# Substitutions in a minibinder against a Roadblock/LAMTOR2 domain protein

The target was a Roadblock/LAMTOR2 domain-containing protein from Burkholderiaceae.

Target sequence: MTFANTSMNGSREPVPESLQTLVEYLELSLDRAASVVMTRHTNDVCTVYLGDPAGLIEEMKKLGTIAIPLANEMLELTRSGVNEMEIGGQAYRFVRTFTQVEDAAAVVFSAA

Starting binder: MSERERKLIKERIKKAEKLVKLMKKEPKYGLYAEALKIIMKSDEESFKREMEEFIKDAKRNGIDPKLLSKIEKLYKELQ

Modelled complex:
């Protein structure tokens, strides 16, 4: 256990909404042995799927949408590749990568 | 952050501005555009790693070849 942490807040309690939302999706992905796939087809929202990023979008489960500012905050608070961070007092390890789904850029978060 | 590093980041952002704006014209490239903006603001240690990972991912997943070429050209100019 490290005393210095990569927590996004100076206290142990406040968690940014974007990371809370990401955690909810990551927890679902663990139950299904799948990845969180976030893509953007509009200027209003990102659509979030659960599935295999190498597969067809028709085979993924649509989880919902999130606002563009929330998606951007997810990108600002995470790094490419391996992420190790404490969110809400729990340790999370995941890999963030980019892909393309139906000709649109997508971000993949995979629990590691 | 040093004044030198601050100046380098400003130069990256300026050089990337055209490509980021081009990508933002189409919603399908919005997440790539945001990622590039974030990478341009990275410290010196992170910039190369983030940029190379971004390009590696784009290549693996078959991003538009013209867009990939512009991204790679930008990176070469920033090295």

All structures and binding outcomes here were predicted computationally, not measured.

## L31S

L31S was predicted to bind far worse than the starting design, which remained the template. In binder helix 2, L31 had nestled against target M38, T39, R40, A105, A106 and V107. With serine, the binder could not be placed reliably, probably because a small polar side chain cannot cover this largely hydrophobic patch.

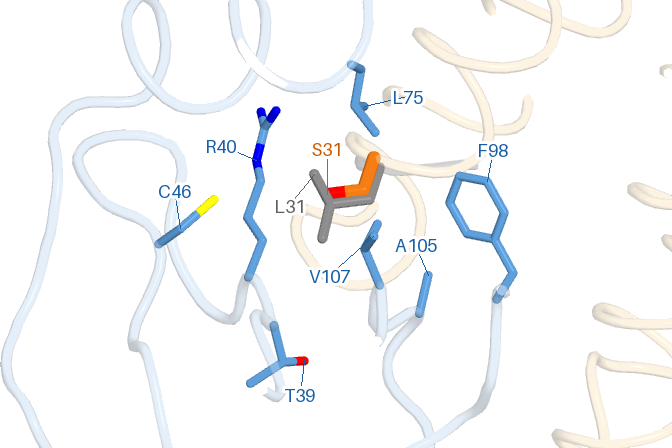
L31S overlaid on the template's pose near target T39, A105 and V107, with the old side chain gray, the new one orange and target residues blue. Only one of the repeated predictions is pictured each time, with dashes for its possible hydrogen bonds; some don't hold up in repeat predictions, and the text doesn't count them.

## A35I+D57G

A35I+D57G performed about like the template in silico and was not kept. In helix 2, isoleucine lay against target F98 as alanine had. In helix 3, glycine gave up D57's hydrogen bond to the F98 backbone and most of its packing. Binder E50 also lost a hydrogen bond to target S80, while binder N61 gained a backbone hydrogen bond with target Q100, so gains and losses may have cancelled.

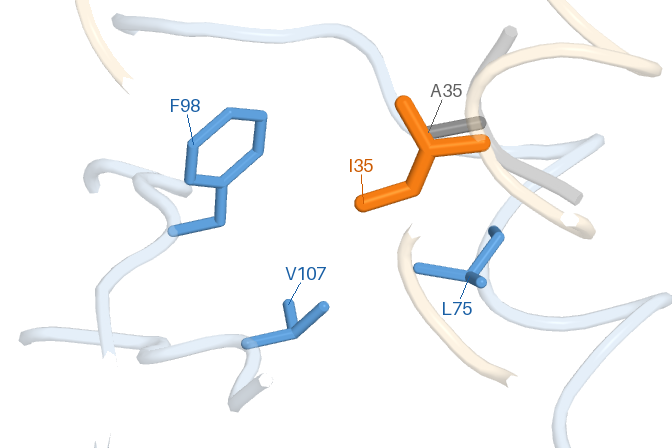
A35I beside target L75, F98 and V107.

## K28N+E34L

K28N+E34L was computed to be strongly unfavorable. In helix 2, K28 had formed a salt bridge with target D103, leaned on A104 and paired its backbone with A105, while binder E34 had touched target N72. No dependable complex emerged. Losing the lysine's charge and reach is a plausible cause, but neither substitution was tested alone.

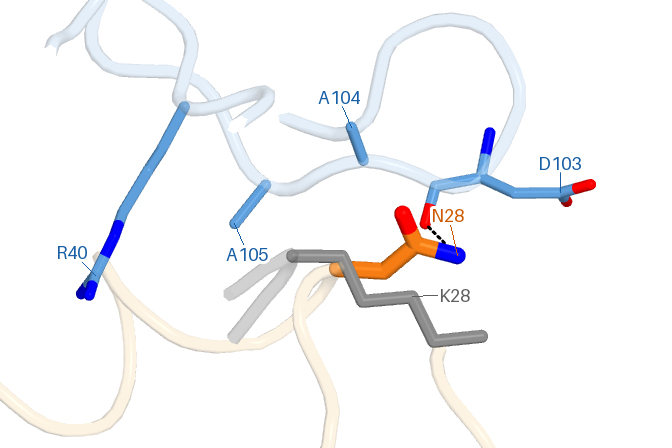
K28N with target R40, D103, A104 and A105.

## N61D

The N61D variant underperformed in silico. From helix 3, N61 had hydrogen-bonded to target T99 and the F98 backbone. Aspartate rested against T99 and Q100 but made neither bond, suggesting that this site benefits from the amide's hydrogen bond donor, which a carboxylate lacks.

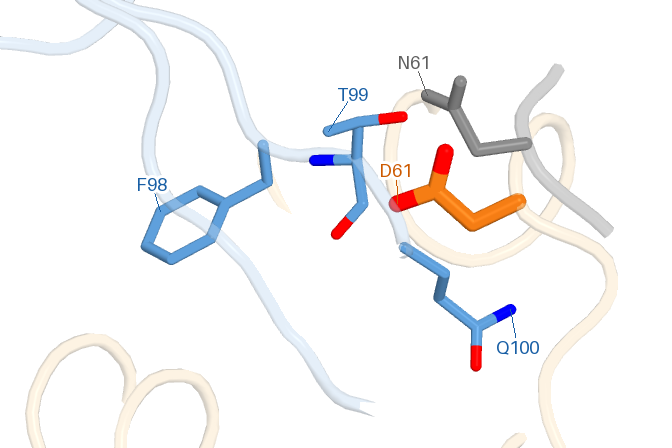
N61D alongside target F98, T99 and Q100.

## R49E+I63V

Predicted binding was worse with R49E+I63V. R49, in helix 3, had sat near the likewise positive target R79, but glutamate only grazed that arginine and formed no salt bridge. Binder loop position 63 had marginal contact with target Q100 before and after. These contacts do not explain the decline.

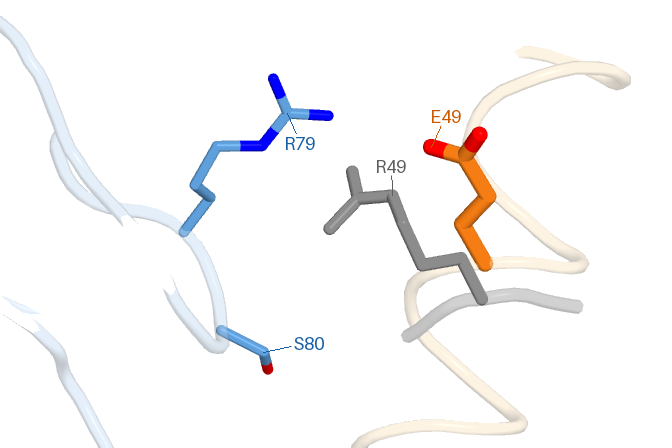
R49E near target R79 and S80.

## S42R

S42R outperformed the template in silico and replaced it. Serine, in the loop between helices 2 and 3, had made no lasting target contact. Arginine reached the backbone of target E76 and T78, and those hydrogen bonds apparently outweighed its closeness to the positive target R96. Nearby, binder S46 gained a hydrogen bond to target R79, and binder E50 traded a hydrogen bond to target S80 for a salt bridge with R79.

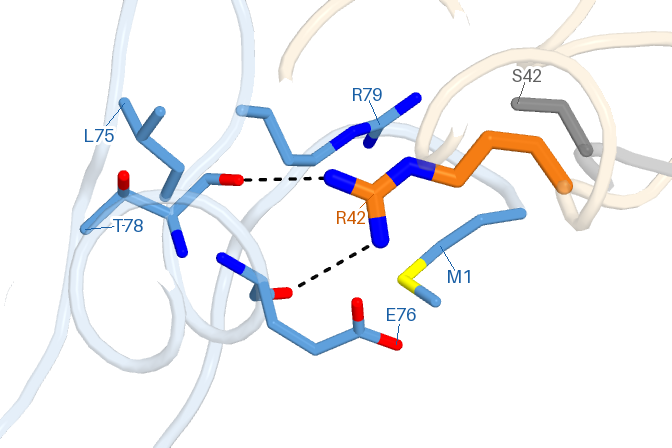
S42R with target L75, E76, T78 and R79.

## P27E+Y32F

Adding P27E+Y32F to the S42R template left predicted binding about the same, and the pair was dropped. In helix 2, proline had touched target T42 and N43, whereas glutamate hydrogen-bonded to N43. Phenylalanine kept tyrosine's contacts with target F98 and A105 and added T99 and Q100. Binder E50 gained a salt bridge with target R96, and binder I63 met target Q100, yet the added contacts brought no net benefit.

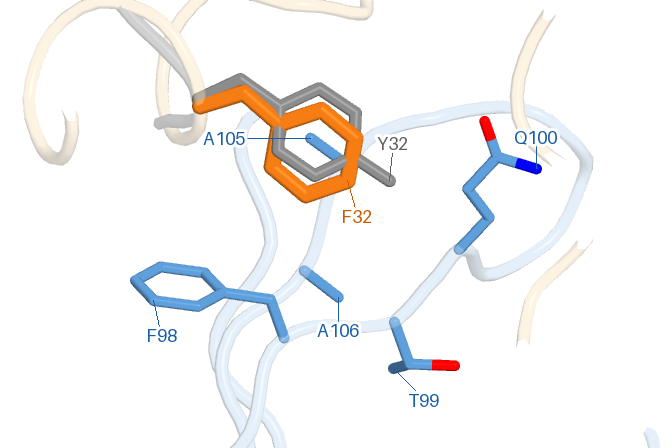
Y32F among target F98, T99, Q100 and A105.

## S46M

S46M was computed to be roughly neutral and was not adopted. In helix 3, methionine replaced serine's hydrogen bond to target R79 with packing, and binder E50 lost its salt bridge to that arginine. The nonpolar contact may have just offset the polar losses.

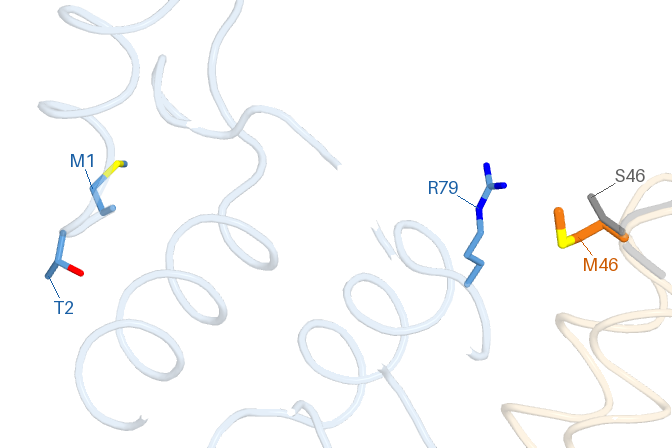
S46M near target M1, T2 and R79.

## D43M

D43M was predicted to bind worse. The binder's loop aspartate had hydrogen-bonded to the backbone of target M1, while methionine found no stable partner. Binder S46 also lost its bond to target R79, although binder N61 gained contact with target Q100. Aspartate may help position this loop and the start of helix 3.

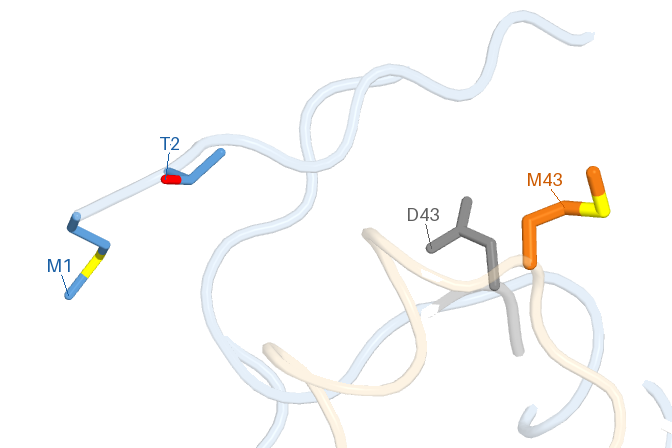
D43M beside target M1 and T2.

## R42P+E50F

R42P+E50F underperformed by a wide margin in silico. Binder R42 had bonded to the backbone of target E76 and T78, and binder E50 had lain against target R79 and S80, forming a salt bridge with R79. The variant had no convincing binding mode. Neither replacement can supply those polar interactions, and proline may also distort the loop, but their shares could not be separated.

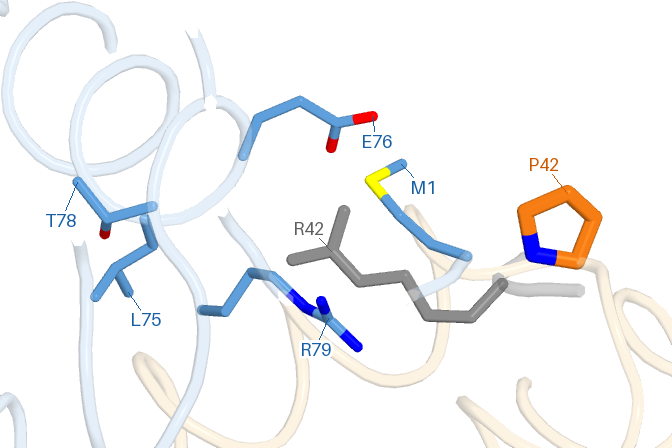
R42P overlaid on the template's pose near target E76, T78 and R79.

## G30S

The computed effect of G30S was unfavorable. Glycine, in helix 2, had only brushed target R40, whereas serine pressed against it. The added contact does not itself explain the loss, though a side chain here might crowd the fit beside binder L31.

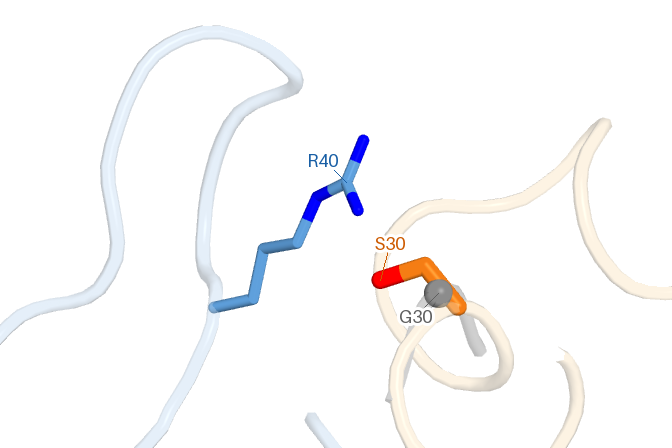
G30S next to target R40.

## I38R

I38R made little difference to predicted binding and was left out. In helix 2, arginine preserved isoleucine's packing against target L75 and E76, reached N72 and formed a salt bridge with E76. Its aliphatic stem probably stood in for isoleucine, while the cost of desolvating and ordering it may have absorbed any gain.

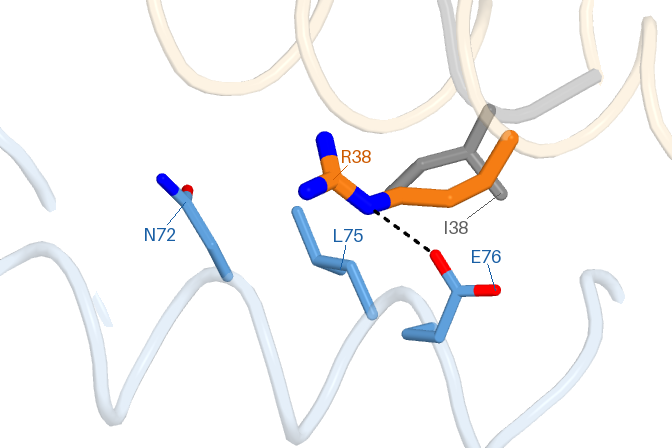
I38R with target N72, L75 and E76.

## S46E+E53M

S46E+E53M was predicted to bind better and joined S42R in the template. In helix 3, E46 turned serine's hydrogen bond with target R79 into a salt bridge, and M53 settled over target S80 and G81, where glutamate had hardly reached S80. Binder E50 moved its salt bridge from target R79 to R96 and regained a hydrogen bond to S80, while binder R49 no longer sat close to R79. Better charge pairing and added packing could both have contributed.

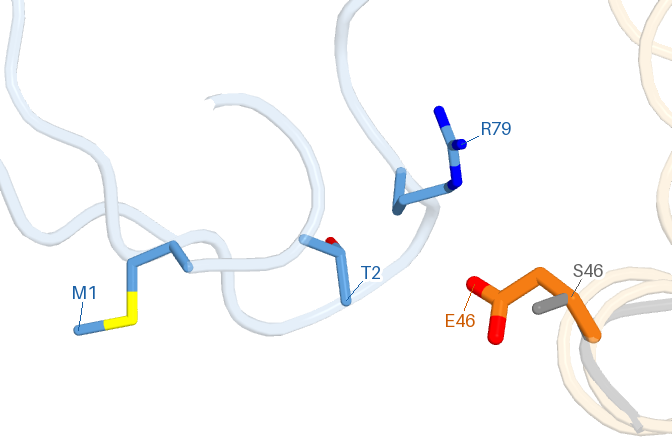
S46E near target M1, T2 and R79.

## L31N+E50Q

Against the updated template, L31N+E50Q was computed to be highly unfavorable. It put a polar amide where binder L31 had covered the target strands around M38 and V107, and removed the charge through which binder E50 had paired with target R96. The binder's placement became uncertain. Given L31S, losing leucine could have been enough, though E50Q may have added to the damage.

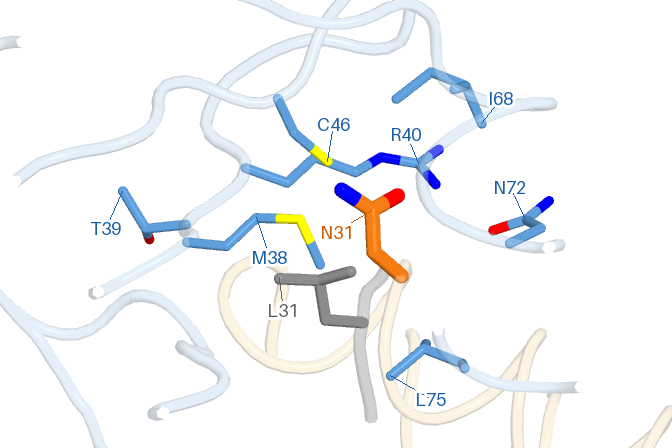
L31N overlaid on the template's pose near target M38, T39, R40 and L75.

## A35P+R49L

Predicted binding was much worse for A35P+R49L. Binder A35 had touched target F98, and binder R49 had, in this template, hydrogen-bonded to the target S80 backbone. No trustworthy arrangement was found for the variant. Proline probably disrupted helix 2, and leucine cannot make arginine's side-chain bond, so either could have mattered.

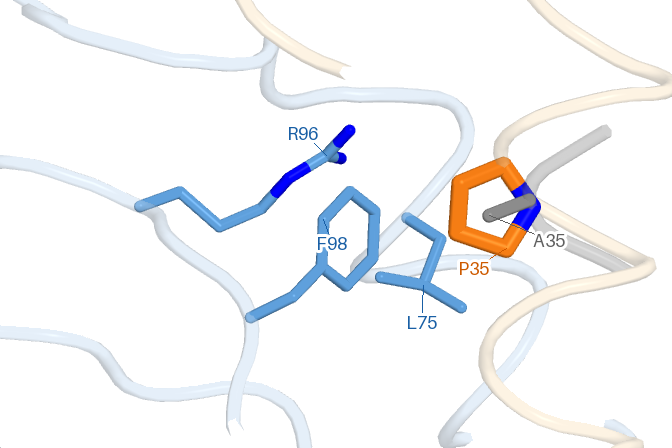
A35P beside target L75, R96 and F98.

## P27G

P27G underperformed the template in silico. At the start of helix 2, proline had rested on target T42, while glycine only skimmed the target loop from R40 to N43. Since glutamate had been tolerated here alongside Y32F, lost side-chain contact or added flexibility seems likelier than a strict need for proline.

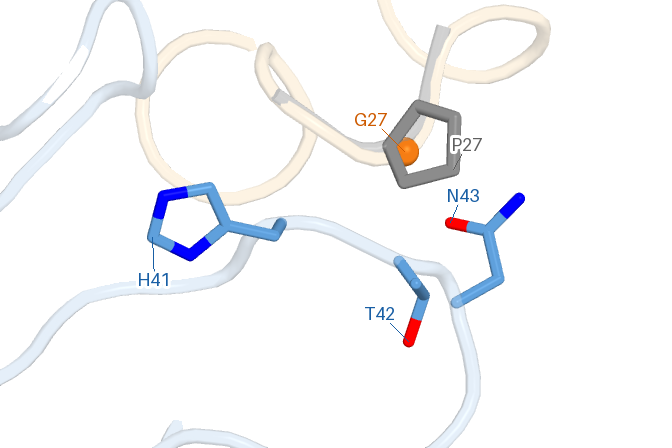
P27G with target H41, T42 and N43.

## K7E+M23L+A35G

K7E+M23L+A35G was computed to be favorable, and all three substitutions were kept. Positions 7 and 23, in helix 1, had no persistent target contact before or after. G35 retained little of alanine's contact with target F98, binder Y32 also lost its packing there, and binder E50 lost its bond to the target S80 backbone. The contacts do not account for the improvement, and no single substitution can be credited.

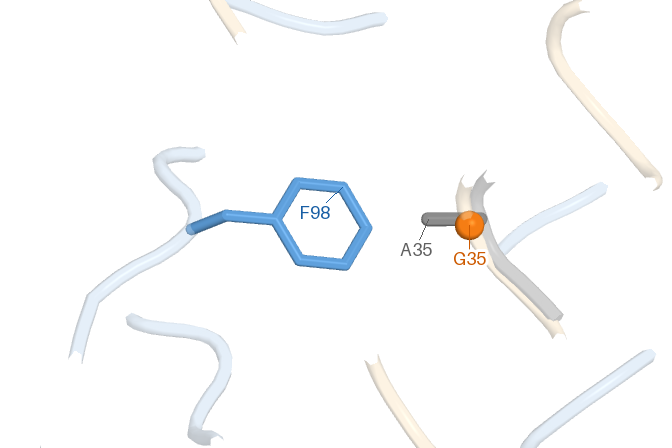
A35G next to target F98.

## The resulting design

The best design carried K7E+M23L+A35G+S42R+S46E+E53M. It was predicted to bind far better than the starting binder, with a confidently modelled interface.

Final sequence: MSERERELIKERIKKAEKLVKLLKKEPKYGLYAEGLKIIMKRDEEEFKREMEMFIKDAKRNGIDPKLLSKIEKLYKELQ

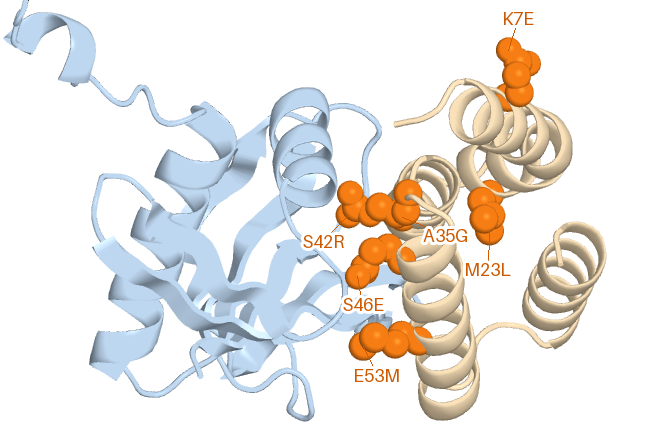
The whole final complex, with the target pale blue, the binder pale orange and side chains that differ from the start as orange spheres.

## What this target wants from a binder

On helix 2, the predictions favor a hydrophobic L31 against the target strands bearing M38 and V107. Around it, the best design kept a positive K28 opposite target D103, P27 against target T42, and glycine at 30. Position 32 accommodated either tyrosine or phenylalanine, and position 38 either isoleucine or arginine over target L75 and E76.

In the binder's loop, the predictions favor arginine at 42, donating hydrogen bonds to the target backbone around E76, and aspartate at 43. On helix 3, they favor acidic residues at 46 and 50 facing target R79 and R96, combined with methionine at 53 over target S80 and G81, plus an asparagine donor at 61 for target T99.

The predictions argue against small polar residues at 31, serine at 30, glycine at 27, methionine at 43 and aspartate at 61. Proline at 35 or 42 and removal of the charges at 28 or 50 also looked risky, although that evidence came only from paired substitutions.